Mutating a minibinder against methyltransferase H

The target is ribosomal RNA large subunit methyltransferase H from Yersinia pestis bv. Antiqua. Its site combines helices and loops, with hydrophobic, aromatic and charged side chains.

Target sequence: MKLQLVAVGTKMPDWVQTGFIEYLRRFPKDMPFELAEIPAGKRGKNADIKRILEKEGELMLAAVGKNNRIVTLDIPGTPWETPQLAQQLERWKQDGRDVSLLIGGPEGLAPACKAAAEQSWSLSPLTLPHPLVRVLVAESLYRAWSITTNHPYHRE

Starting binder, a helical protein of 64 residues: NRSERERIIEALRGFVRNLKRLAPRDSDEIFRQMIEEIAEEMAKVSDPEFGEELARELLAELDR

Backbone model:
């Protein structure tokens, strides 16, 4: 089972971005985690946010792997803590489809993305810096994986 | 929400710990700058107290 993060791009300092990519490389070879970064629409003066959001959503859905399970990151979603996320990982492995996790831009996800999702995950009730959302998603999934395999990471 | 802040701290401590295991021995300055920027971003969207707490916890993880 492959995990795919489909995220609207944001600027972070290069060392922060590099650290995230190195973290993805730590995922086990039988559960690789890949990044598909979607270009953010231009938010200049007088930008049409609704149209930008629709375009970002089209690009996100086009990047989703064929027949992948779609999970959105969205505040109204289910607040899976580590044990529940570990149960979801086992469910996804038994299903056998690859999984696409969708992270929208600053204004969130297009309605088309929400409509396509089979599940919605609420990462945190706290307001988070947008670039850290992808970091927390990756760490949460790695920690959940460590539980499913009894890897020492979750005990540290 | 205090328990949720603790979850975020633990997640980011795990992130730092995992990356440090891969890093060359002389990379501490890079990690310190990363930690400071993470804490600054969190302070901007939440409050300075949480940003300071996050910095303290992540620096402590780096120094272990």
């Amino acid at each position: 089972m492959k995990l795919q993060l489909v995220a609207v791009g944001t600027k972070m300092p290069d060392w922060v971005q590099t650290g995230f990519i190195e973290y993805l490389r730590r995922f086990p070879k039988d559960m690789p985690f890949e990044l598909a970064e979607i270009p953010a629409g231009k938010r200049g003066k007088n930008a049409d946010i609704k149209r930008i959001l629709e375009k970002e959503g089209e690009l996100m859905l086009a990047a989703v792997g064929k027949n992948n399970r779609i999970v959105t990151l969205d505040i109204p979603g289910t607040p899976w803590e580590t044990p529940q996320l570990a149960q979801q990982l086992e469910r996804w492995k038994q299903d056998g489809r690859d999984v696409s996790l969708l992270i929208g831009g600053p204004e969130g996800l297009a309605p088309a993305c929400k409509a396509a999702a089979e599940q919605s995950w609420s990462l945190s009730p706290l307001t988070l810096p947008h670039p850290l959302v992808r970091v927390l998603v990756a760490e949460s999934l790695y920690r959940a994986w460590s539980i499913t395999t009894n890897h020492p990471y979750h005990r540290e | 929400n205090r328990s949720e802040r603790e979850r975020i701290i633990e997640a980011l401590r795990g992130f730092v710990r995992n990356l440090k295991r891969l890093a060359p021995r002389d990379s501490d300055e890079i990690f310190r700058q990363m930690i400071e920027e993470i804490a600054e971003e969190m302070a901007k969207v939440s409050d300075p107290e949480f940003g300071e707490e996050l910095a303290r916890e992540l620096l402590a993880e780096l120094d272990r």

Target landmarks include a helix bearing Trp15, Tyr23 and Arg26, a loop from Leu123 to Pro129, a helix bearing Leu132, Leu136 and Glu139, and the chain's end at Tyr153 and Glu156. All structures and outcomes here are computed rather than measured, so real binding may differ. Each mutant is made from and compared with the parent, the best design so far.

The first mutation, I8V in helix 1, leaves the predicted hold about as tight as before. Binder Ile8 only grazes the target loop and Leu136. The smaller valine rests against Leu136, but binder Glu4 loses its hydrogen bond to target Ser124, perhaps an even trade. The parent stays.

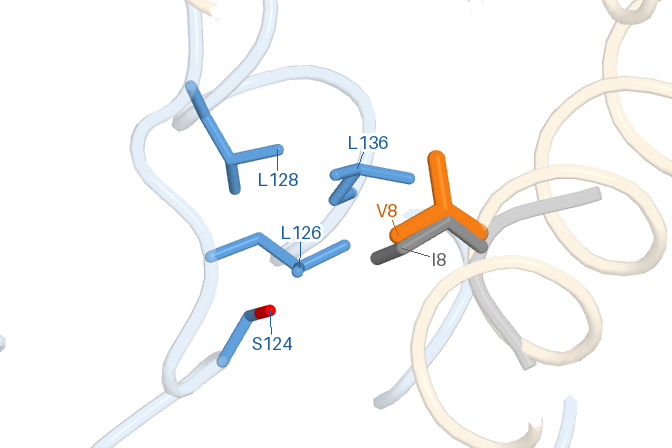
I8V, with the old side chain gray, the new one orange, and target Ser124, Leu126, Leu128 and Leu136 blue. In every panel, a dashed line is a polar contact in that particular model; the discussion ignores those that don't recur across predictions.

Against the parent, the A11D and N18H mutant loses heavily on predicted affinity. Binder Ala11 touches target Glu139, so aspartate there brings negative charges together. Histidine keeps aromatic neighbors but lacks binder Asn18's hydrogen bonds to target Tyr23 and Arg26. Either change could be costly, and neither is kept.

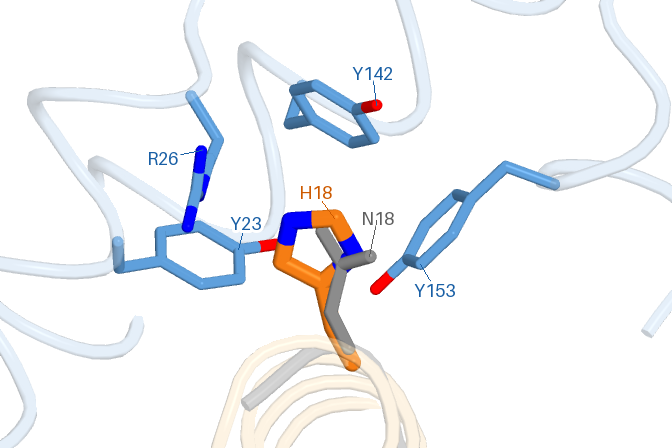
N18H beside target Tyr23, Arg26, Tyr142 and Tyr153.

With L19F, the modelled association deteriorates. Binder Leu19 lies against target Gly19, Glu22 and Tyr23, whereas phenylalanine meets Thr18 and Gly19. Binder Asn18 also loses touch with target Tyr153. The rigid ring may fit less well in this setting, and leucine stays.

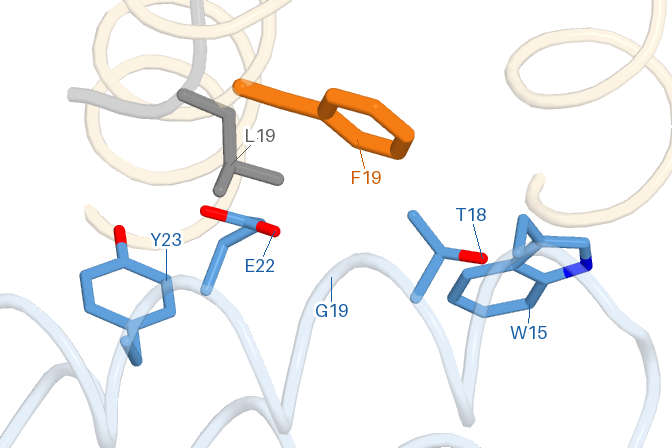
L19F near target Thr18, Gly19, Glu22 and Tyr23.

Carrying E4R, the binder is expected to attach less firmly. Its Glu4 hydrogen-bonds to target Ser124 and lies along Pro125 and Leu126, while arginine retains only Pro125. Binder Arg7 gains a salt bridge to target Glu139 but also nears the positive Arg143. Reduced loop contact may explain the loss, and the mutation is dropped.

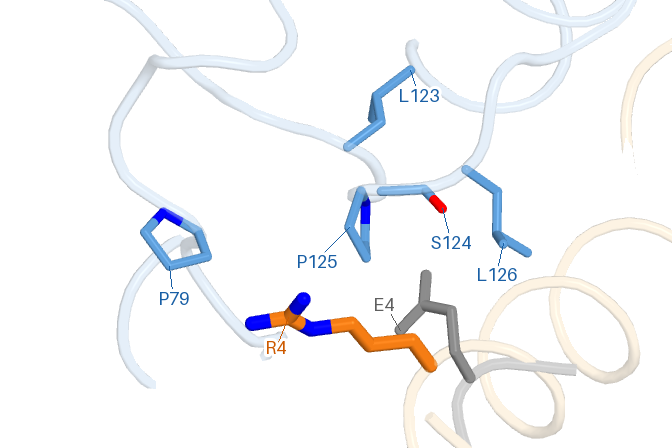
E4R beside target Ser124, Pro125 and Leu126.

If the binder takes on A23M and S46H, its engagement is predicted to be enhanced. Binder position 23, in a loop, makes no steady contact in either form. In helix 2, histidine reaches where the short serine does not, touching target Leu126 and hydrogen-bonding to the Thr127 backbone. This is a plausible source of the gain, though the mutations are not tested separately. Both enter the parent.

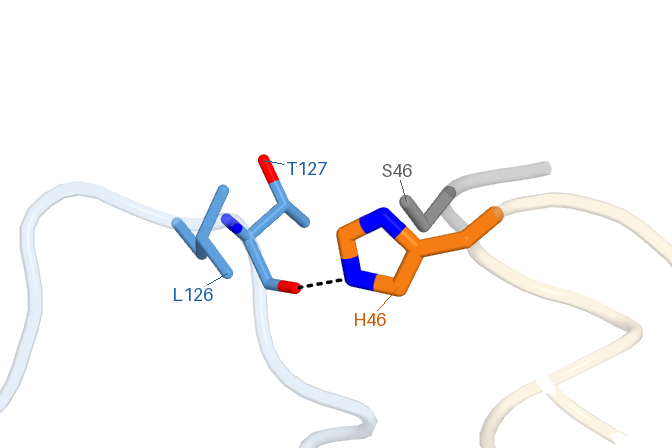
S46H with target Leu126 and Thr127.

Next come E4K, A11L and D63A, and the computed hold is tighter. Binder Lys4 gives up the hydrogen bond to target Ser124 but, unlike the earlier arginine, keeps both Pro125 and Leu126. Binder Leu11 only brushes the target, and position 63 has no steady contact. Meanwhile, binder Ile8 settles against target Pro125 and Leu126, and binder Leu12 against target Leu132. Better hydrophobic packing may be responsible, but no single mutation can be credited. All three are carried forward.

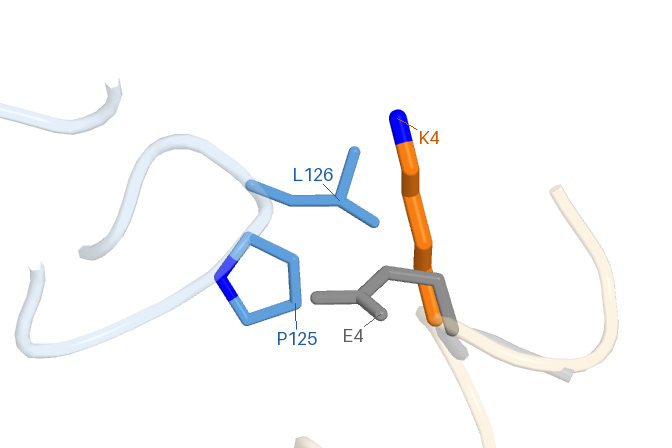
E4K by target Pro125 and Leu126, with the old binder overlaid on the new pose.

The H46Y mutant loses to the parent on predicted affinity. Tyrosine, like histidine, touches target Leu126 and bonds to the Thr127 backbone, so its own contacts do not explain the result. Binder Val45 does lose contact with Thr127, possibly because of the larger ring. Histidine stays.

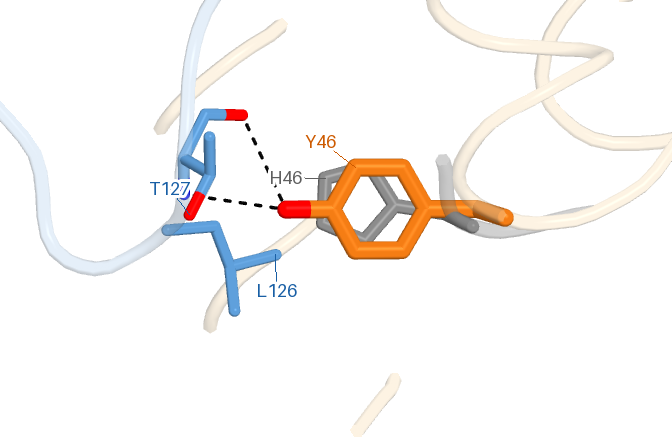
H46Y with target Leu126 and Thr127.

With L19F and E41M, the modelled association seems to hold. Binder residue 19 trades target Glu22 for Trp15 and loses its backbone hydrogen bond to Tyr23. Binder Met41 keeps glutamate's contact with target Pro129 and adds Pro131. Since L19F alone was unfavorable earlier, methionine or the changed parent may compensate. Neither mutation is kept.

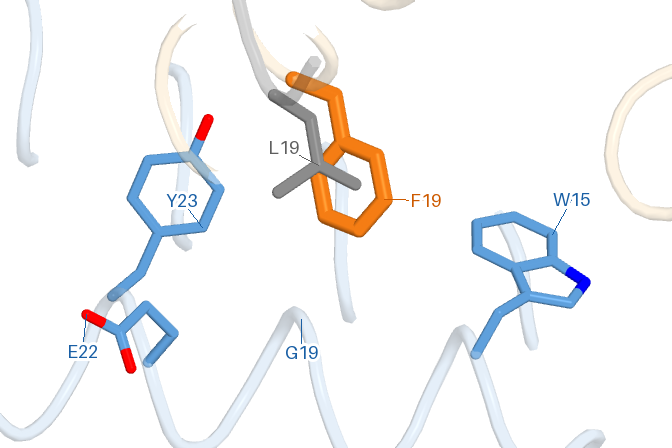
L19F among target Trp15, Gly19, Glu22 and Tyr23.

Carrying N18Q and M34F, the binder is expected to attach far less firmly. In this parent, binder Asn18 hydrogen-bonds to target Glu139, but the longer glutamine bonds to the Glu156 backbone instead. Binder residue 34 touches target Trp15 in either form. The redirected amide is a reasonable suspect, although phenylalanine's bulk could also matter. Both are discarded.

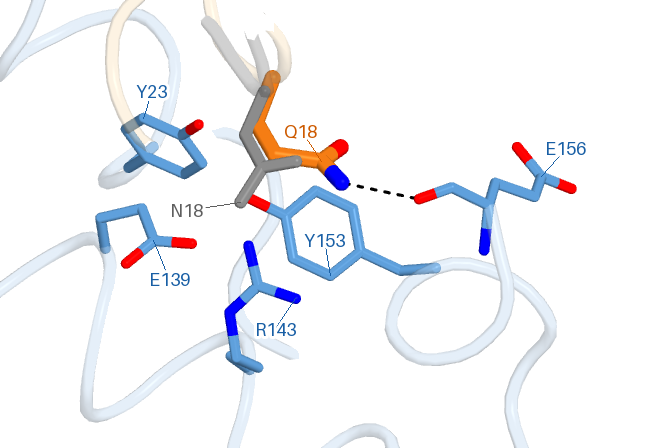
N18Q near target Glu139, Tyr153 and Glu156.

If the binder takes on N18Y, R21N and M42I, its predicted engagement is severely impaired. Binder Tyr18 spreads over the target's C-terminal residues but lacks the bond to Glu139. Binder Asn21 replaces a salt bridge to target Glu156 with a hydrogen bond to its backbone, and binder Ile42 loses target Leu128. Broader contact apparently cannot make up for these losses, and the parent stays.

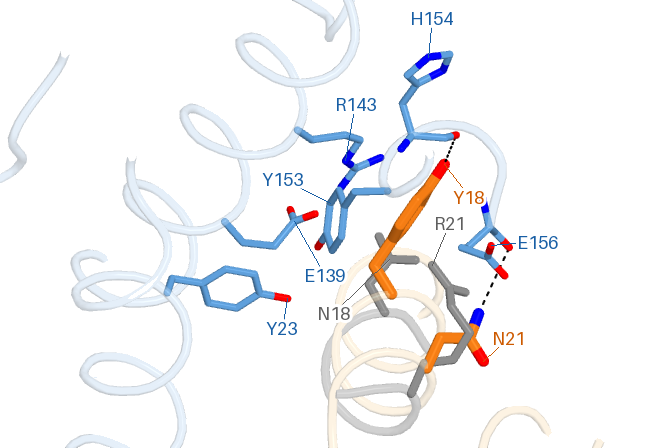
N18Y and R21N with target Glu139, Arg143, Tyr153, His154 and Glu156.

R21W makes the computed hold looser. Tryptophan lies against target Tyr153 and Arg155, but a neutral ring cannot replace binder Arg21's salt bridge to target Glu156. This single mutation suggests that the charge pair matters, and arginine is retained.

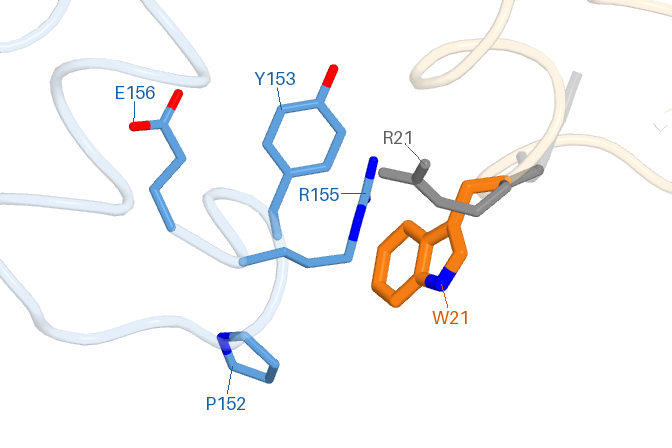
R21W beside target Tyr153, Arg155 and Glu156.

Tried against the current parent, I8V wins on predicted affinity. Both side chains touch target Pro125 and Leu126, so the differences lie elsewhere: binder Arg21 gains a hydrogen bond to the target Tyr153 backbone, and binder Phe50 reaches target Leu126. The smaller residue may let the helices settle differently. Valine is carried forward, and its earlier tie shows how a mutation's effect can depend on the surrounding sequence.

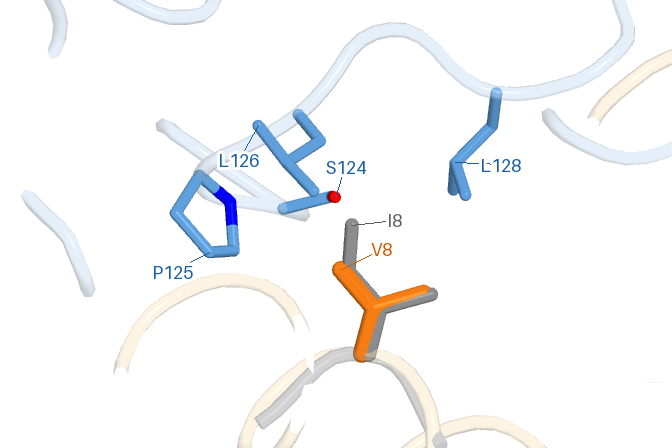
I8V by target Ser124, Pro125, Leu126 and Leu128.

With V45L in helix 2, the modelled association is about unchanged. Binder Val45 touches target Thr127, and the longer leucine also reaches Leu128 and Pro129. The added contact brings no evident benefit, so valine stays.

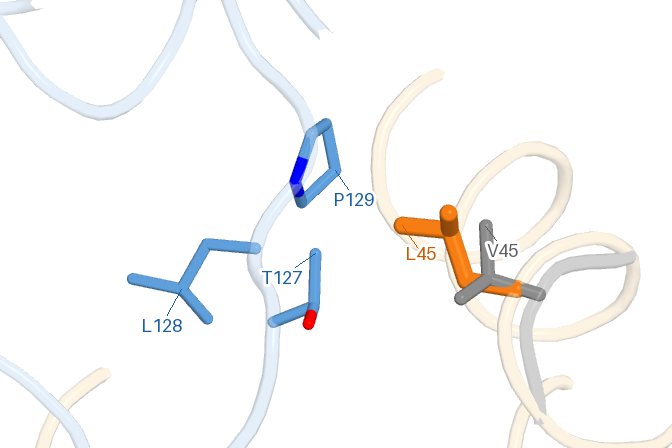
V45L along target Thr127, Leu128 and Pro129.

Carrying M34E, E41I and H46E, the binder is expected to attach much less firmly. Binder Glu46 still touches target Leu126 but loses the bond to the Thr127 backbone. Binder Glu34 puts a charge against target Trp15, while binder Ile41 keeps target Pro129. Binder Leu19 also loses contacts. Placing carboxylates against nonpolar surfaces is probably costly, though the effects cannot be separated. None is kept.

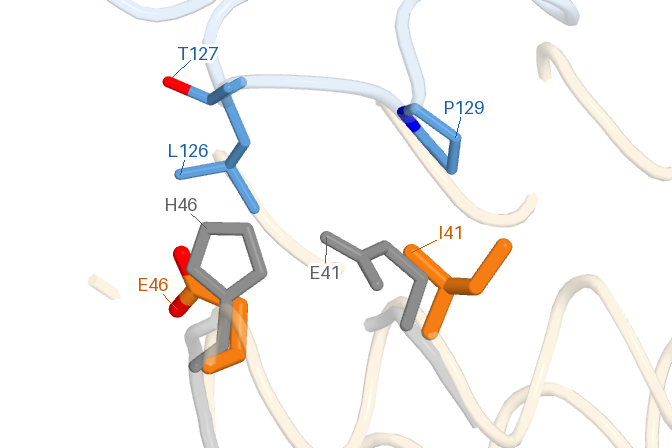
H46E and E41I with target Leu126, Thr127 and Pro129.

If the binder takes on L22D, its engagement is predicted to suffer. Binder Leu22 nestles among target Glu22, Tyr23, Arg26 and Tyr153. Aspartate hydrogen-bonds to both tyrosines and forms a salt bridge with Arg26, yet binder Leu12 and Phe15 lose target Leu136 and Glu139, respectively. The new bonds may not repay the cost of stripping water from a charge and disturbing the packing. Leucine stays.

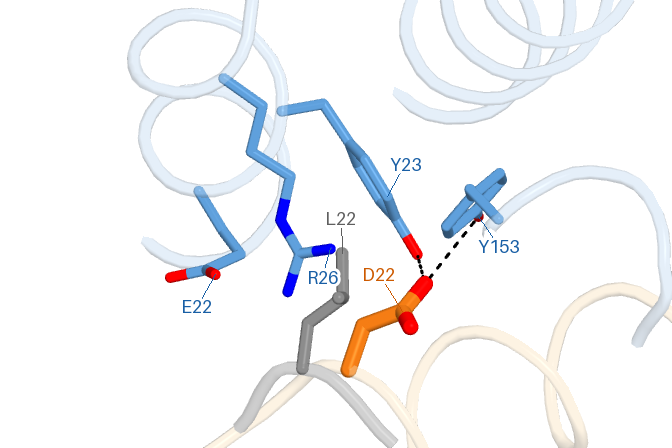
L22D among target Glu22, Tyr23, Arg26 and Tyr153.

K4L, L19W and M23K together leave the computed hold much the same. Binder Leu4 keeps lysine's contacts with target Pro125 and Leu126, and binder Trp19 trades target Glu22 for Thr18. Binder Met23, which by now touches target Thr18 and Glu22, gives way to a lysine that loses Thr18 but forms a salt bridge with Glu22. Gains and losses may cancel, and the parent stays.

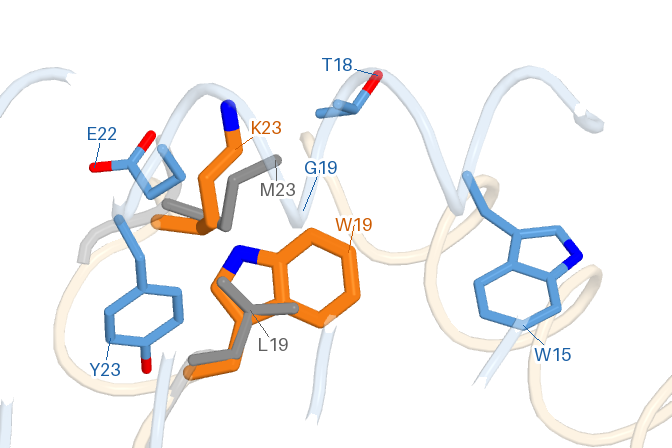
L19W and M23K near target Thr18, Gly19, Glu22 and Tyr23.

The R7E mutant roughly ties with the parent on predicted affinity. Both side chains touch target Pro125, and glutamate's approach to the like-charged target Glu81 carries no clear penalty, perhaps because water screens the charges. The mutation is not kept.

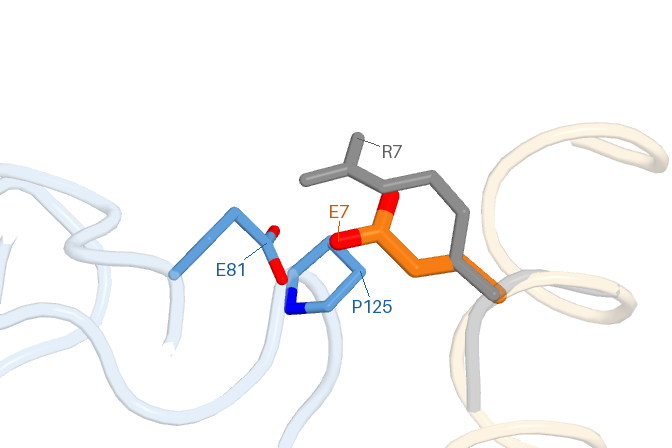
R7E with target Glu81 and Pro125.

The best design overall carries E4K, I8V, A11L, A23M, S46H and D63A. It is predicted to bind far better than the starting binder, with a confidently modelled interface.

Final sequence: NRSKRERVIELLRGFVRNLKRLMPRDSDEIFRQMIEEIAEEMAKVHDPEFGEELARELLAELAR

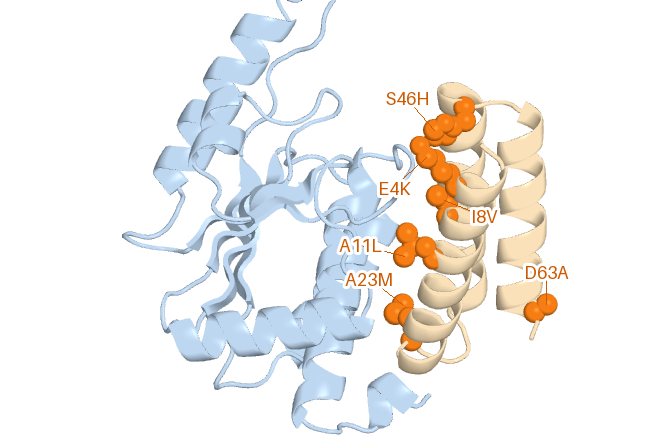
The final complex, with the target pale blue, the binder pale orange and the mutated side chains as orange spheres.

The predictions favor a binder with broad hydrophobic contact and a few well-placed polar groups. On the binder, Leu12 and Phe15 cover target Leu132 and Leu136, while binder Leu19 and Leu22 lie around target Tyr23, and binder Ile30, Met34 and Ile38 meet target Trp15. Target Pro125 and Leu126 appear to suit a compact valine at binder position 8 and a side chain at position 4 that touches both.

The favored polar residues on the binder are Asn18 for target Glu139, a positive Arg21 for target Glu156, and His46 for the target Thr127 backbone. Binder positions 7 and 45 tolerate the changes tried. The predictions argue against aspartate at 22, tryptophan at 21 and tyrosine at 46, and show no advantage for aromatic rings at 19. Less certainly, because these mutations come in combinations, they also disfavor larger residues at 18 and acidic ones at 11, 34 and 46.